# Side-chain choices in a minibinder against a DUF4326 domain-containing protein

The site on this DUF4326 domain-containing protein poses a problem of mixed chemistry. Its helices present aromatic and aliphatic side chains among arginines and glutamates, with a loop alongside. A binder, here a 78-residue helical miniprotein, must cover the nonpolar surface while accommodating the charges around it. Nothing here is measured: the complexes are predicted structures, and every effect on binding is computed from them.

Target sequence: MAVLNKHHHGGQIPQGAVNIMRGTLFGNPFVIGRDGDRTEVVEKYRQYLWKRIREDYTFMNAVYKLHGRDLCCCCAPAACHGHVLERAAAWLELRSRPAEENQSDAPAGR

Starting binder: SNSSERLKKMKKAIKKFGKAMKENGVTGDEERNMLTFMFIFFKEEAQDPKELKEILKEMRKVNPEAADEIAKRVEKVL

A model of the two together, with the target as the first chain:
């Protein structure tokens, strides 16, 4: 699972990749400058994402289904919300495993 | 503390998602995964083991096999 930049792929979303840019289900509603610098915007997205996951089972399942899929944006390798989505999908996948496999430890961070 | 409103909200969410899953043909492993994720989040907010039992009761109405599997997670924690 990787975060791809469509500008490195001929301006197109690679086949099999999920579009996570603005205007899609996974888009970041926070704007660099208006809502903070790049780091602050990505952190606002992380908090927004996990709140939405907790409140909307359809969205939670959509994020879970991202596990193992490439995500396509327009800003990687620069820090972007795609890395937040990647970590969230991994967190959910780990919790979907049988109880024996995830018996004790907290996941890698949310 | 007064946890009555929190528990009521959690039960309502389970009923709503259970109905939505049936209406959209979500069954089996996917239904169990959704209920499992909901339980994990509710467990983080729970302050009383009785809340978890009530939540599991509601989940059993949606999918009894999933609720039984999820209940094993509570017993291992206790």
């Amino acid at each position: 699972m990787a975060v791809l930049n469509k500008h490195h792929h001929g301006g197109q979303i690679p086949q099999g990749a999920v579009n996570i840019m603005r205007g899609t289900l996974f888009g970041n509603p926070f704007v660099i400058g208006r809502d903070g610098d790049r780091t602050e915007v990505v952190e606002k997205y992380r908090q927004y994402l996990w709140k939405r996951i907790r409140e909307d089972y359809t969205f939670m399942n959509a994020v879970y289904k991202l596990h193992g899929r490439d995500l396509c944006c327009c800003c990687a390798p620069a820090a972007c919300h795609g890395h937040v989505l990647e970590r969230a999908a991994a967190w959910l996948e780990l919790r979907s495993r049988p109880a024996e496999e995830n018996q004790s430890d907290a996941p890698a961070g949310r | 503390s007064n946890s009555s409103e929190r528990l009521k909200k959690m039960k309502k969410a389970i009923k709503k998602f259970g109905k939505a899953m049936k209406e959209n043909g979500v069954t089996g492993d996917e239904e169990r995964n959704m209920l499992t994720f909901m339980f994990i989040f509710f467990k983080e907010e729970a302050q009383d083991p009785k809340e978890l039992k009530e939540i599991l009761k509601e989940m059993r109405k949606v999918n009894p096999e999933a609720a039984d599997e999820i209940a094993k997670r509570v017993e291992k924690v206790l």

Mutations always refer to the binder, and each step is made on, and compared with, the current lead.

Step 1. N33R replaces a helix 2 asparagine that hydrogen bonds to target Y64. Predicted affinity increases, and the variant becomes the current lead. R33 packs against target Y64 and S96, so its longer side chain probably helps by spanning the two target helices.

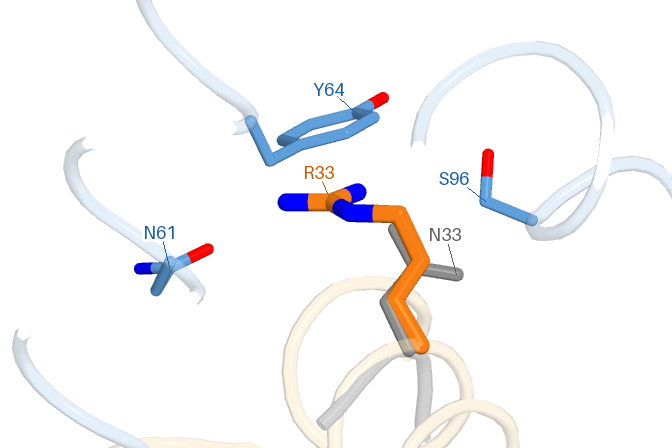
N33R beside target N61, Y64 and S96, with the old side chain gray, the new one orange and target residues blue. Each close-up shows one of several predicted models, with close polar atoms joined by dashes; the discussion ignores those that don't recur across predictions.

Step 2. M34L/F37V/F41S alters the nonpolar face of helix 2. M34 lies against target Y57, M60 and N61, F37 against target M60, Y64, L92 and S96, and F41 against target W50, I53, R54 and W91. Predicted affinity decreases sharply, and the variant is dropped. No reliable binding arrangement emerges. Shrinking both phenylalanines, one to a polar serine, plausibly leaves too little hydrophobic surface.

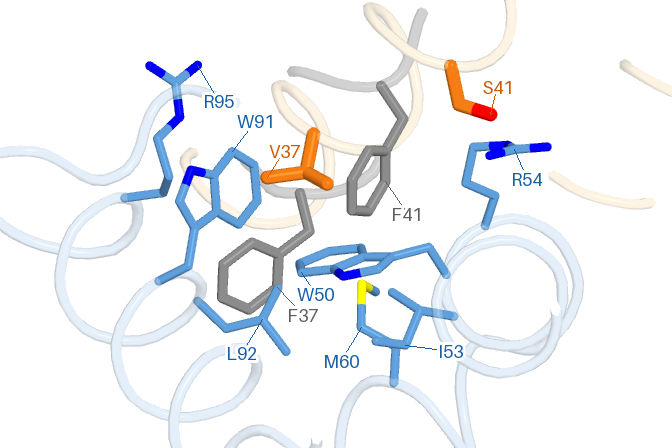
F41S and F37V among target W50, I53, R54, M60, W91, L92 and R95.

Step 3. V26A/F37I/I40E changes a loop valine with no lasting target contact, the same F37, and an isoleucine resting on target W91 and R95. Predicted affinity increases, and all three mutations are carried forward. I37 keeps target M60, L92 and S96, binder M34 picks up target Y64, and E40 forms a salt bridge with target R95. Pairing that arginine with an acid is a plausible benefit, although the mutations' contributions cannot be separated.

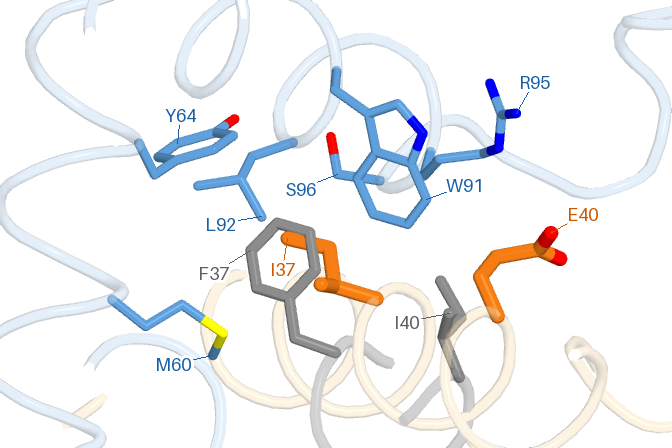
F37I and I40E with target M60, Y64, W91, L92, R95 and S96.

Step 4. A20G/M34I/E44K affects an alanine touching target Y57, a methionine covering target Y57, M60 and Y64, and a glutamate paired with target R110. The result is a large decrease in predicted affinity, so the current lead stands. G20 only grazes target Y57, I34 misses target Y64, and K44 cannot keep the salt bridge. Lost packing, charge reversal and glycine's low helix propensity may all contribute.

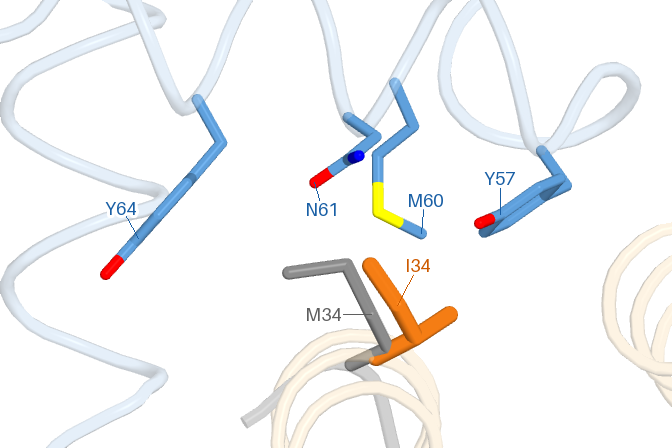
M34I near target Y57, M60, N61 and Y64.

Step 5. F41M exchanges the ring lying against target W50, I53, R54 and W91 for an unbranched chain. Predicted affinity increases, making this the current lead. M41 packs against target I53, Y57 and W91, while binder M10 reaches target Y57 and binder I37 reaches target Y64. A slimmer nonpolar residue may let the whole helix seat better.

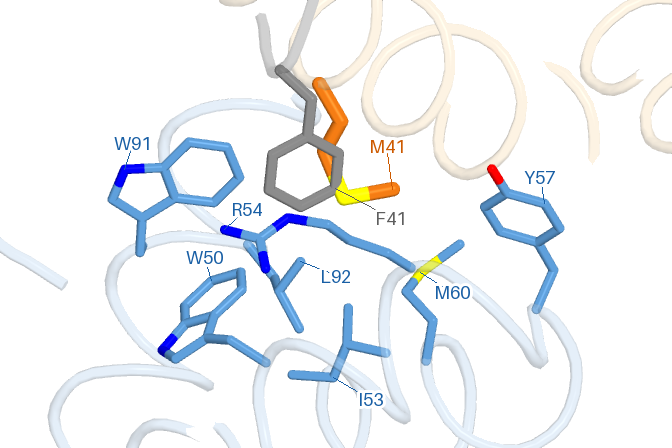
F41M surrounded by target W50, I53, R54, Y57, M60, W91 and L92.

Step 6. I37F/M41R/E69W changes both of those packing residues in helix 2, along with a helix 4 glutamate that touches target P98 and hydrogen bonds to the backbone of target A99. Predicted affinity decreases steeply, and the mutations are discarded. The model cannot place this binder with confidence. Putting a charge against target I53 and W91 is a likely cost, though either new aromatic ring could add to it.

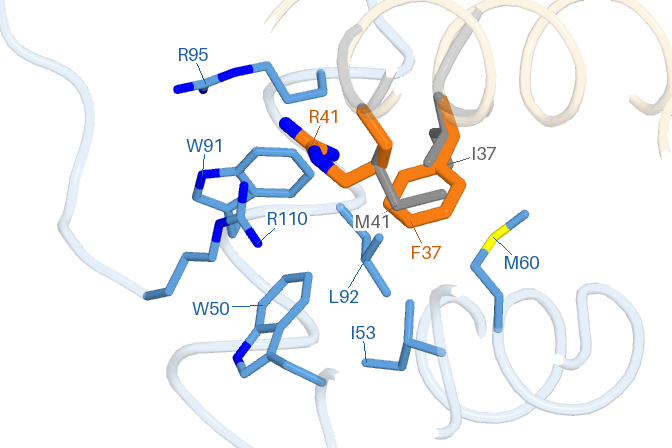
I37F and M41R, laid onto the earlier design's pose, with target W50, I53, M60, W91, L92, R95 and R110.

Step 7. R32L/M41L/E69A again changes M41 and E69, together with an arginine that hydrogen bonds to the backbone of target S96 and lies against target P98. Predicted affinity decreases, and the variant is set aside. Neither L32 nor A69 holds the target, and the binder shifts: L41 meets target W50 and W91, and binder F17 picks up target R54, E55 and D56. Releasing both residues from the target loop together may permit this slip.

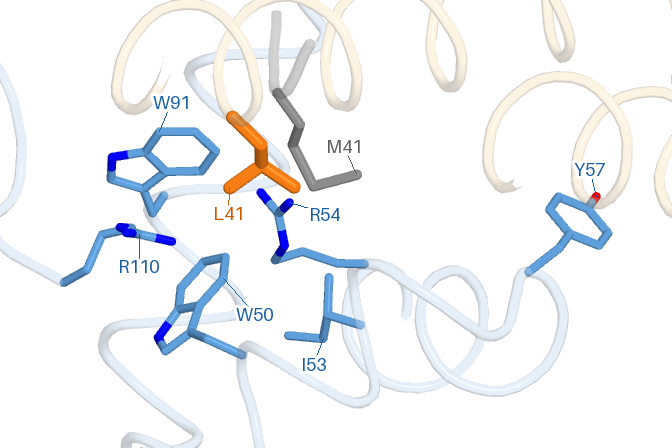
M41L with target W50, I53, R54, Y57, W91 and R110.

Step 8. M10R/M41L/V77D replaces a helix 1 methionine on target Y57, the methionine on target I53, Y57 and W91, and a helix 4 valine that does not engage the target. Predicted affinity increases, and this becomes the current lead. L41 packs against target I53 and W91, R10 merely brushes target R54, E55 and Y57, and D77 stays clear. Binder E69 loses its loop contacts and binder R33 a hydrogen bond to target Y64, so contacts do not explain the gain. M41L has now appeared with opposite outcomes, which suggests that its companions matter.

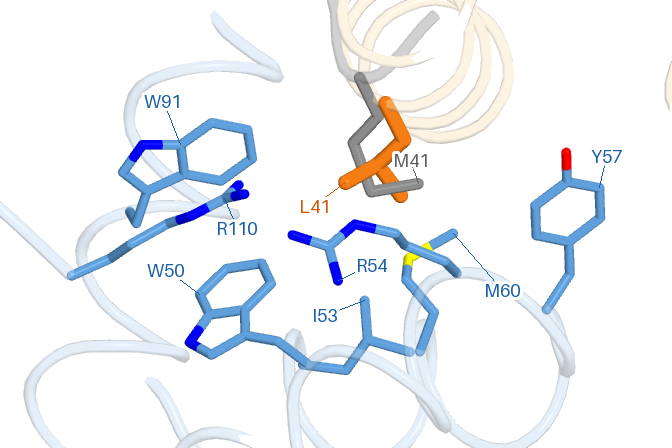
M41L amid target W50, I53, R54, Y57, M60, W91 and R110.

Step 9. K8A removes a helix 1 charge that has no persistent target contact. Predicted affinity is essentially unchanged, and K8 stays. The alanine is likewise out of contact.

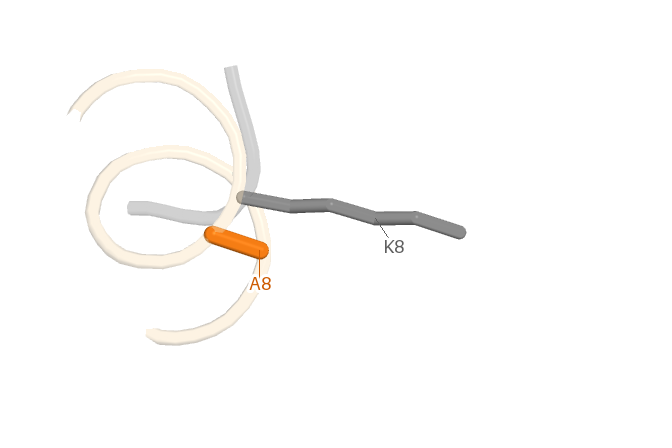
K8A, with no target residue close enough to draw.

Step 10. I70V shortens a helix 4 residue outside the interface. Predicted affinity holds level, and the change is not adopted. Valine keeps the branched, nonpolar character and makes no target contact either.

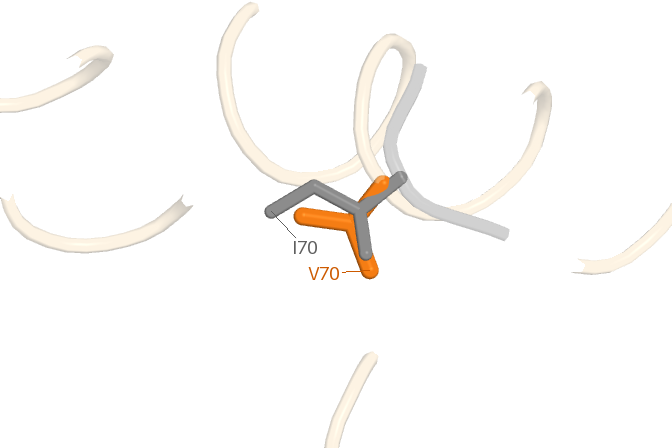
I70V, with no target residue in range.

Step 11. N63D turns a loop amide that does not engage the target into an acid. There is no appreciable change in predicted affinity, and the current lead is kept. The new charge finds no target partner.

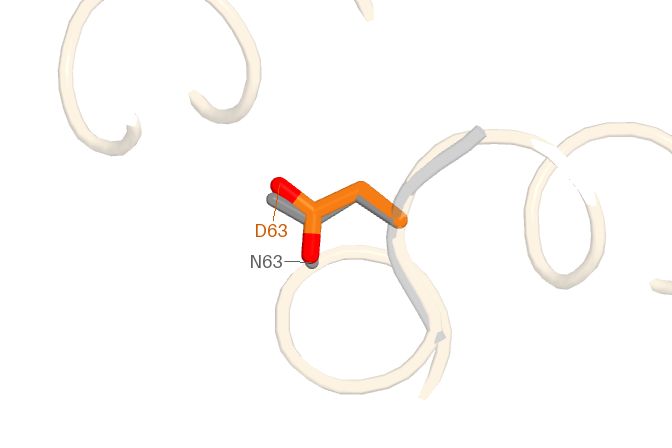
N63D, too far from the target for any of its residues to appear.

Step 12. R10P/R33Q/L41W replaces the lightly touching R10, an arginine now hydrogen bonded to target S96, and the leucine on target I53 and W91. Predicted affinity decreases greatly, and the variant is rejected. Q33 hydrogen bonds to target Y64, and W41 spreads over target I53, R54, M60 and W91. In helix 1, however, binder A13 leaves target Y57 and binder F17 leaves target T58 and N61. Proline may distort that helix, or the bulky indole may displace it.

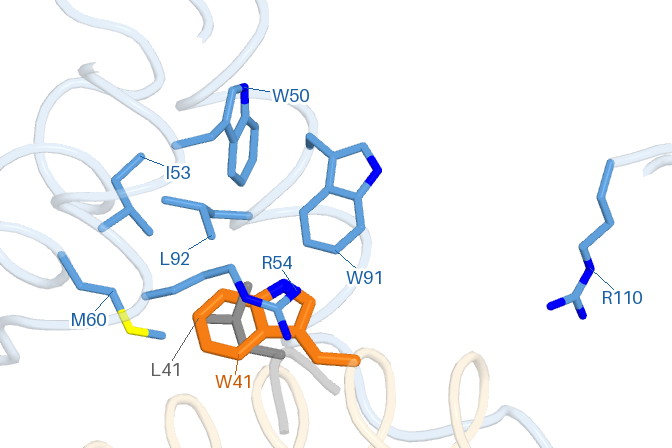
L41W against target W50, I53, R54, M60, W91, L92 and R110.

Step 13. V74F enlarges a helix 4 residue with no regular target contact. Predicted affinity stays about the same, so V74 is retained. The ring does not engage the target, and a salt bridge between binder E40 and target R95 reappears without evident benefit.

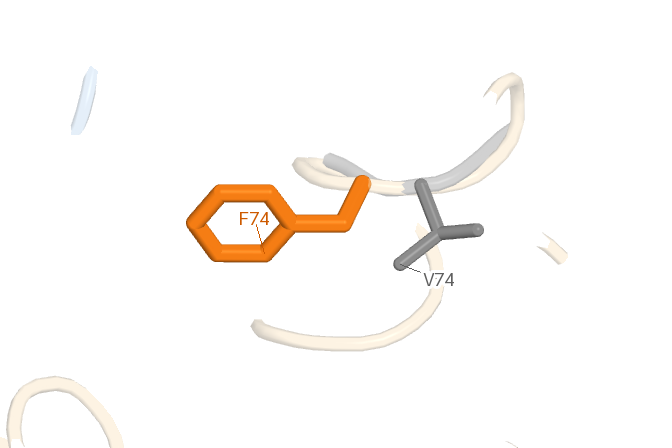
V74F, with no target residue near enough to show.

Step 14. R10L/I14L/E40R changes two helix 1 residues that skim target Y57 and the glutamate lying against target R95. A large decrease in predicted affinity follows, and none is kept. L10 packs against target Y57, L14 loses touch, and R40 hydrogen bonds to the backbone of target R95, while binder R73 loses its bond to the backbone of target R97. Placing a positive charge beside these target arginines is a plausible cause, though it is not tested alone.

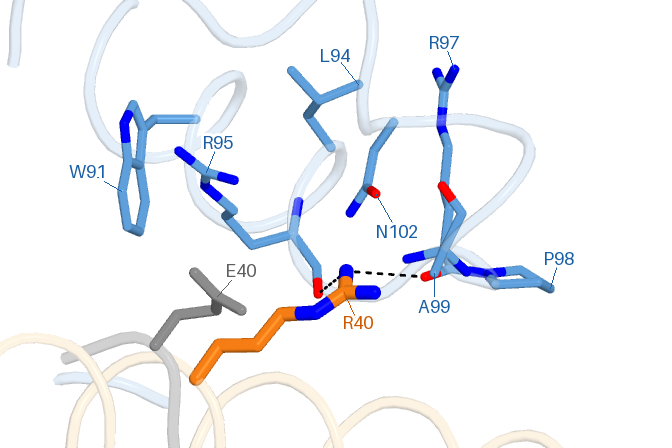
E40R near target W91, L94, R95, R97, P98, A99 and N102.

Step 15. R33Y substitutes an aromatic ring for the arginine bonded to target S96. Predicted affinity decreases sharply, and R33 remains. Y33 packs against target Y64 and hydrogen bonds to target N61, abandoning target S96. Binder A13 and F17 lose the same contacts as in step 12, which also replaced R33. This single mutation suggests that the arginine helps set the orientation of the whole binder.

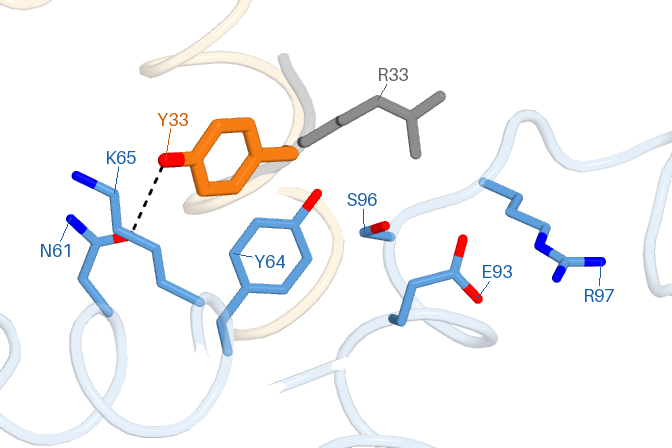
R33Y with target N61, Y64, K65, E93, S96 and R97.

Step 16. R33N/I37F/E40I restores the starting residues at positions that now contact target S96, the M60/Y64/L92 patch and R95, respectively. Predicted affinity decreases greatly, and the current lead stands. The complex has no dependable predicted arrangement. Because these residues did support one in the starting design, their effect seems to depend on the rest of the sequence.

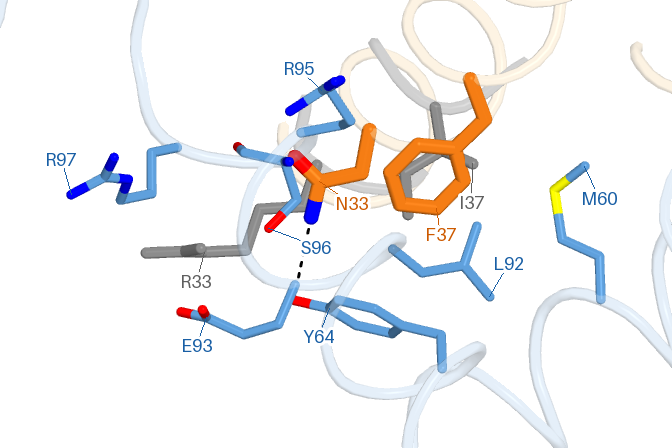
I37F and R33N beside target M60, Y64, L92, E93, R95, S96 and R97.

Step 17. R32H replaces the arginine that contacts target P98 and the backbone of target S96. Predicted affinity hardly moves, and R32 is kept. H32 makes no lasting contact, but binder E69 regains the backbone of target A99 and binder R73 packs against target P98. Helix 4 may compensate, an option restricted by E69A in step 7.

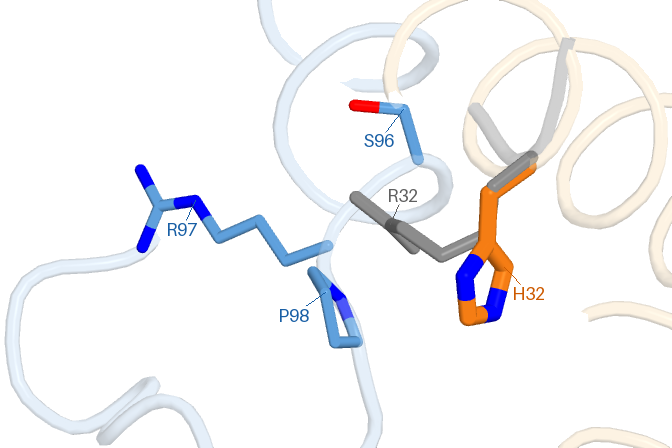
R32H next to target S96, R97 and P98.

Step 18. M34Y/T36W/M38V changes a methionine on target M60, N61 and Y64, a threonine grazing target R95, and a methionine on target Y57 and M60. Predicted affinity decreases, and the variant is not taken forward. Y34 adds a hydrogen bond to target N61 and W36 lies along target S96, R97 and P98, but V38 falls out of contact. Binder R33 and R73 also lose their hydrogen bonds to the target. The added rings apparently fail to repay these losses.

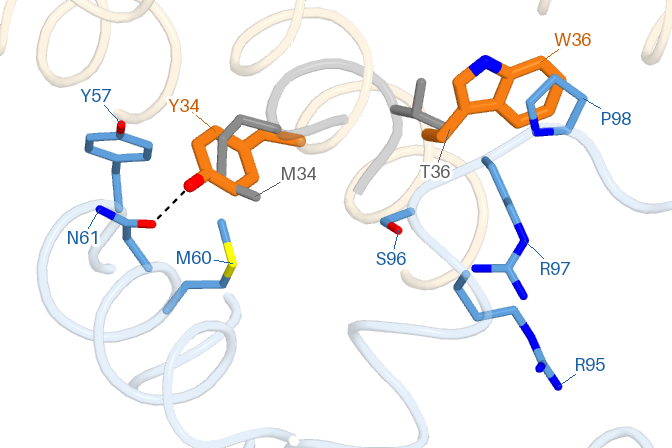
M34Y and T36W with target Y57, M60, N61, R95, S96, R97 and P98.

The best design is the one from step 8, which carries M10R/V26A/N33R/F37I/I40E/F41L/V77D relative to the start. Its predicted affinity is far higher than the starting binder's, and its interface is modelled with confidence.

Final binder: SNSSERLKKRKKAIKKFGKAMKENGATGDEERRMLTIMFELFKEEAQDPKELKEILKEMRKVNPEAADEIAKRVEKDL

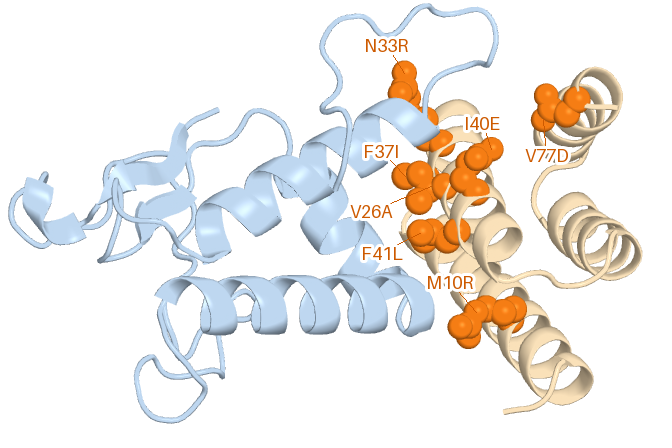
The whole final complex, with the target pale blue, the binder pale orange and side chains that differ from the start as orange spheres.

Against this target, the predictions favor a central helix with medium-sized nonpolar side chains: methionines at 34 and 38 over target M60 and its neighbours, isoleucine at 37 against target M60, Y64 and L92, and leucine or methionine at 41 against target I53 and W91. Binder A13 and F17 add cover for target Y57 from helix 1. At the rim, they favor arginine at 33 reaching target S96, and glutamates at 40 and 44 facing target R95 and R110. Binder R73 holds the backbone of the target loop, while R32 appears replaceable.

The clearest substitution to avoid is tyrosine at 33. Evidence from combined mutations also argues against positive charge at 40, 41 or 44, serine or tryptophan at 41, a return to phenylalanine at 37, shortening of residue 38, and proline or glycine in helix 1. The changes tried at positions 8, 63, 70 and 74, outside the interface, make little difference to predicted affinity.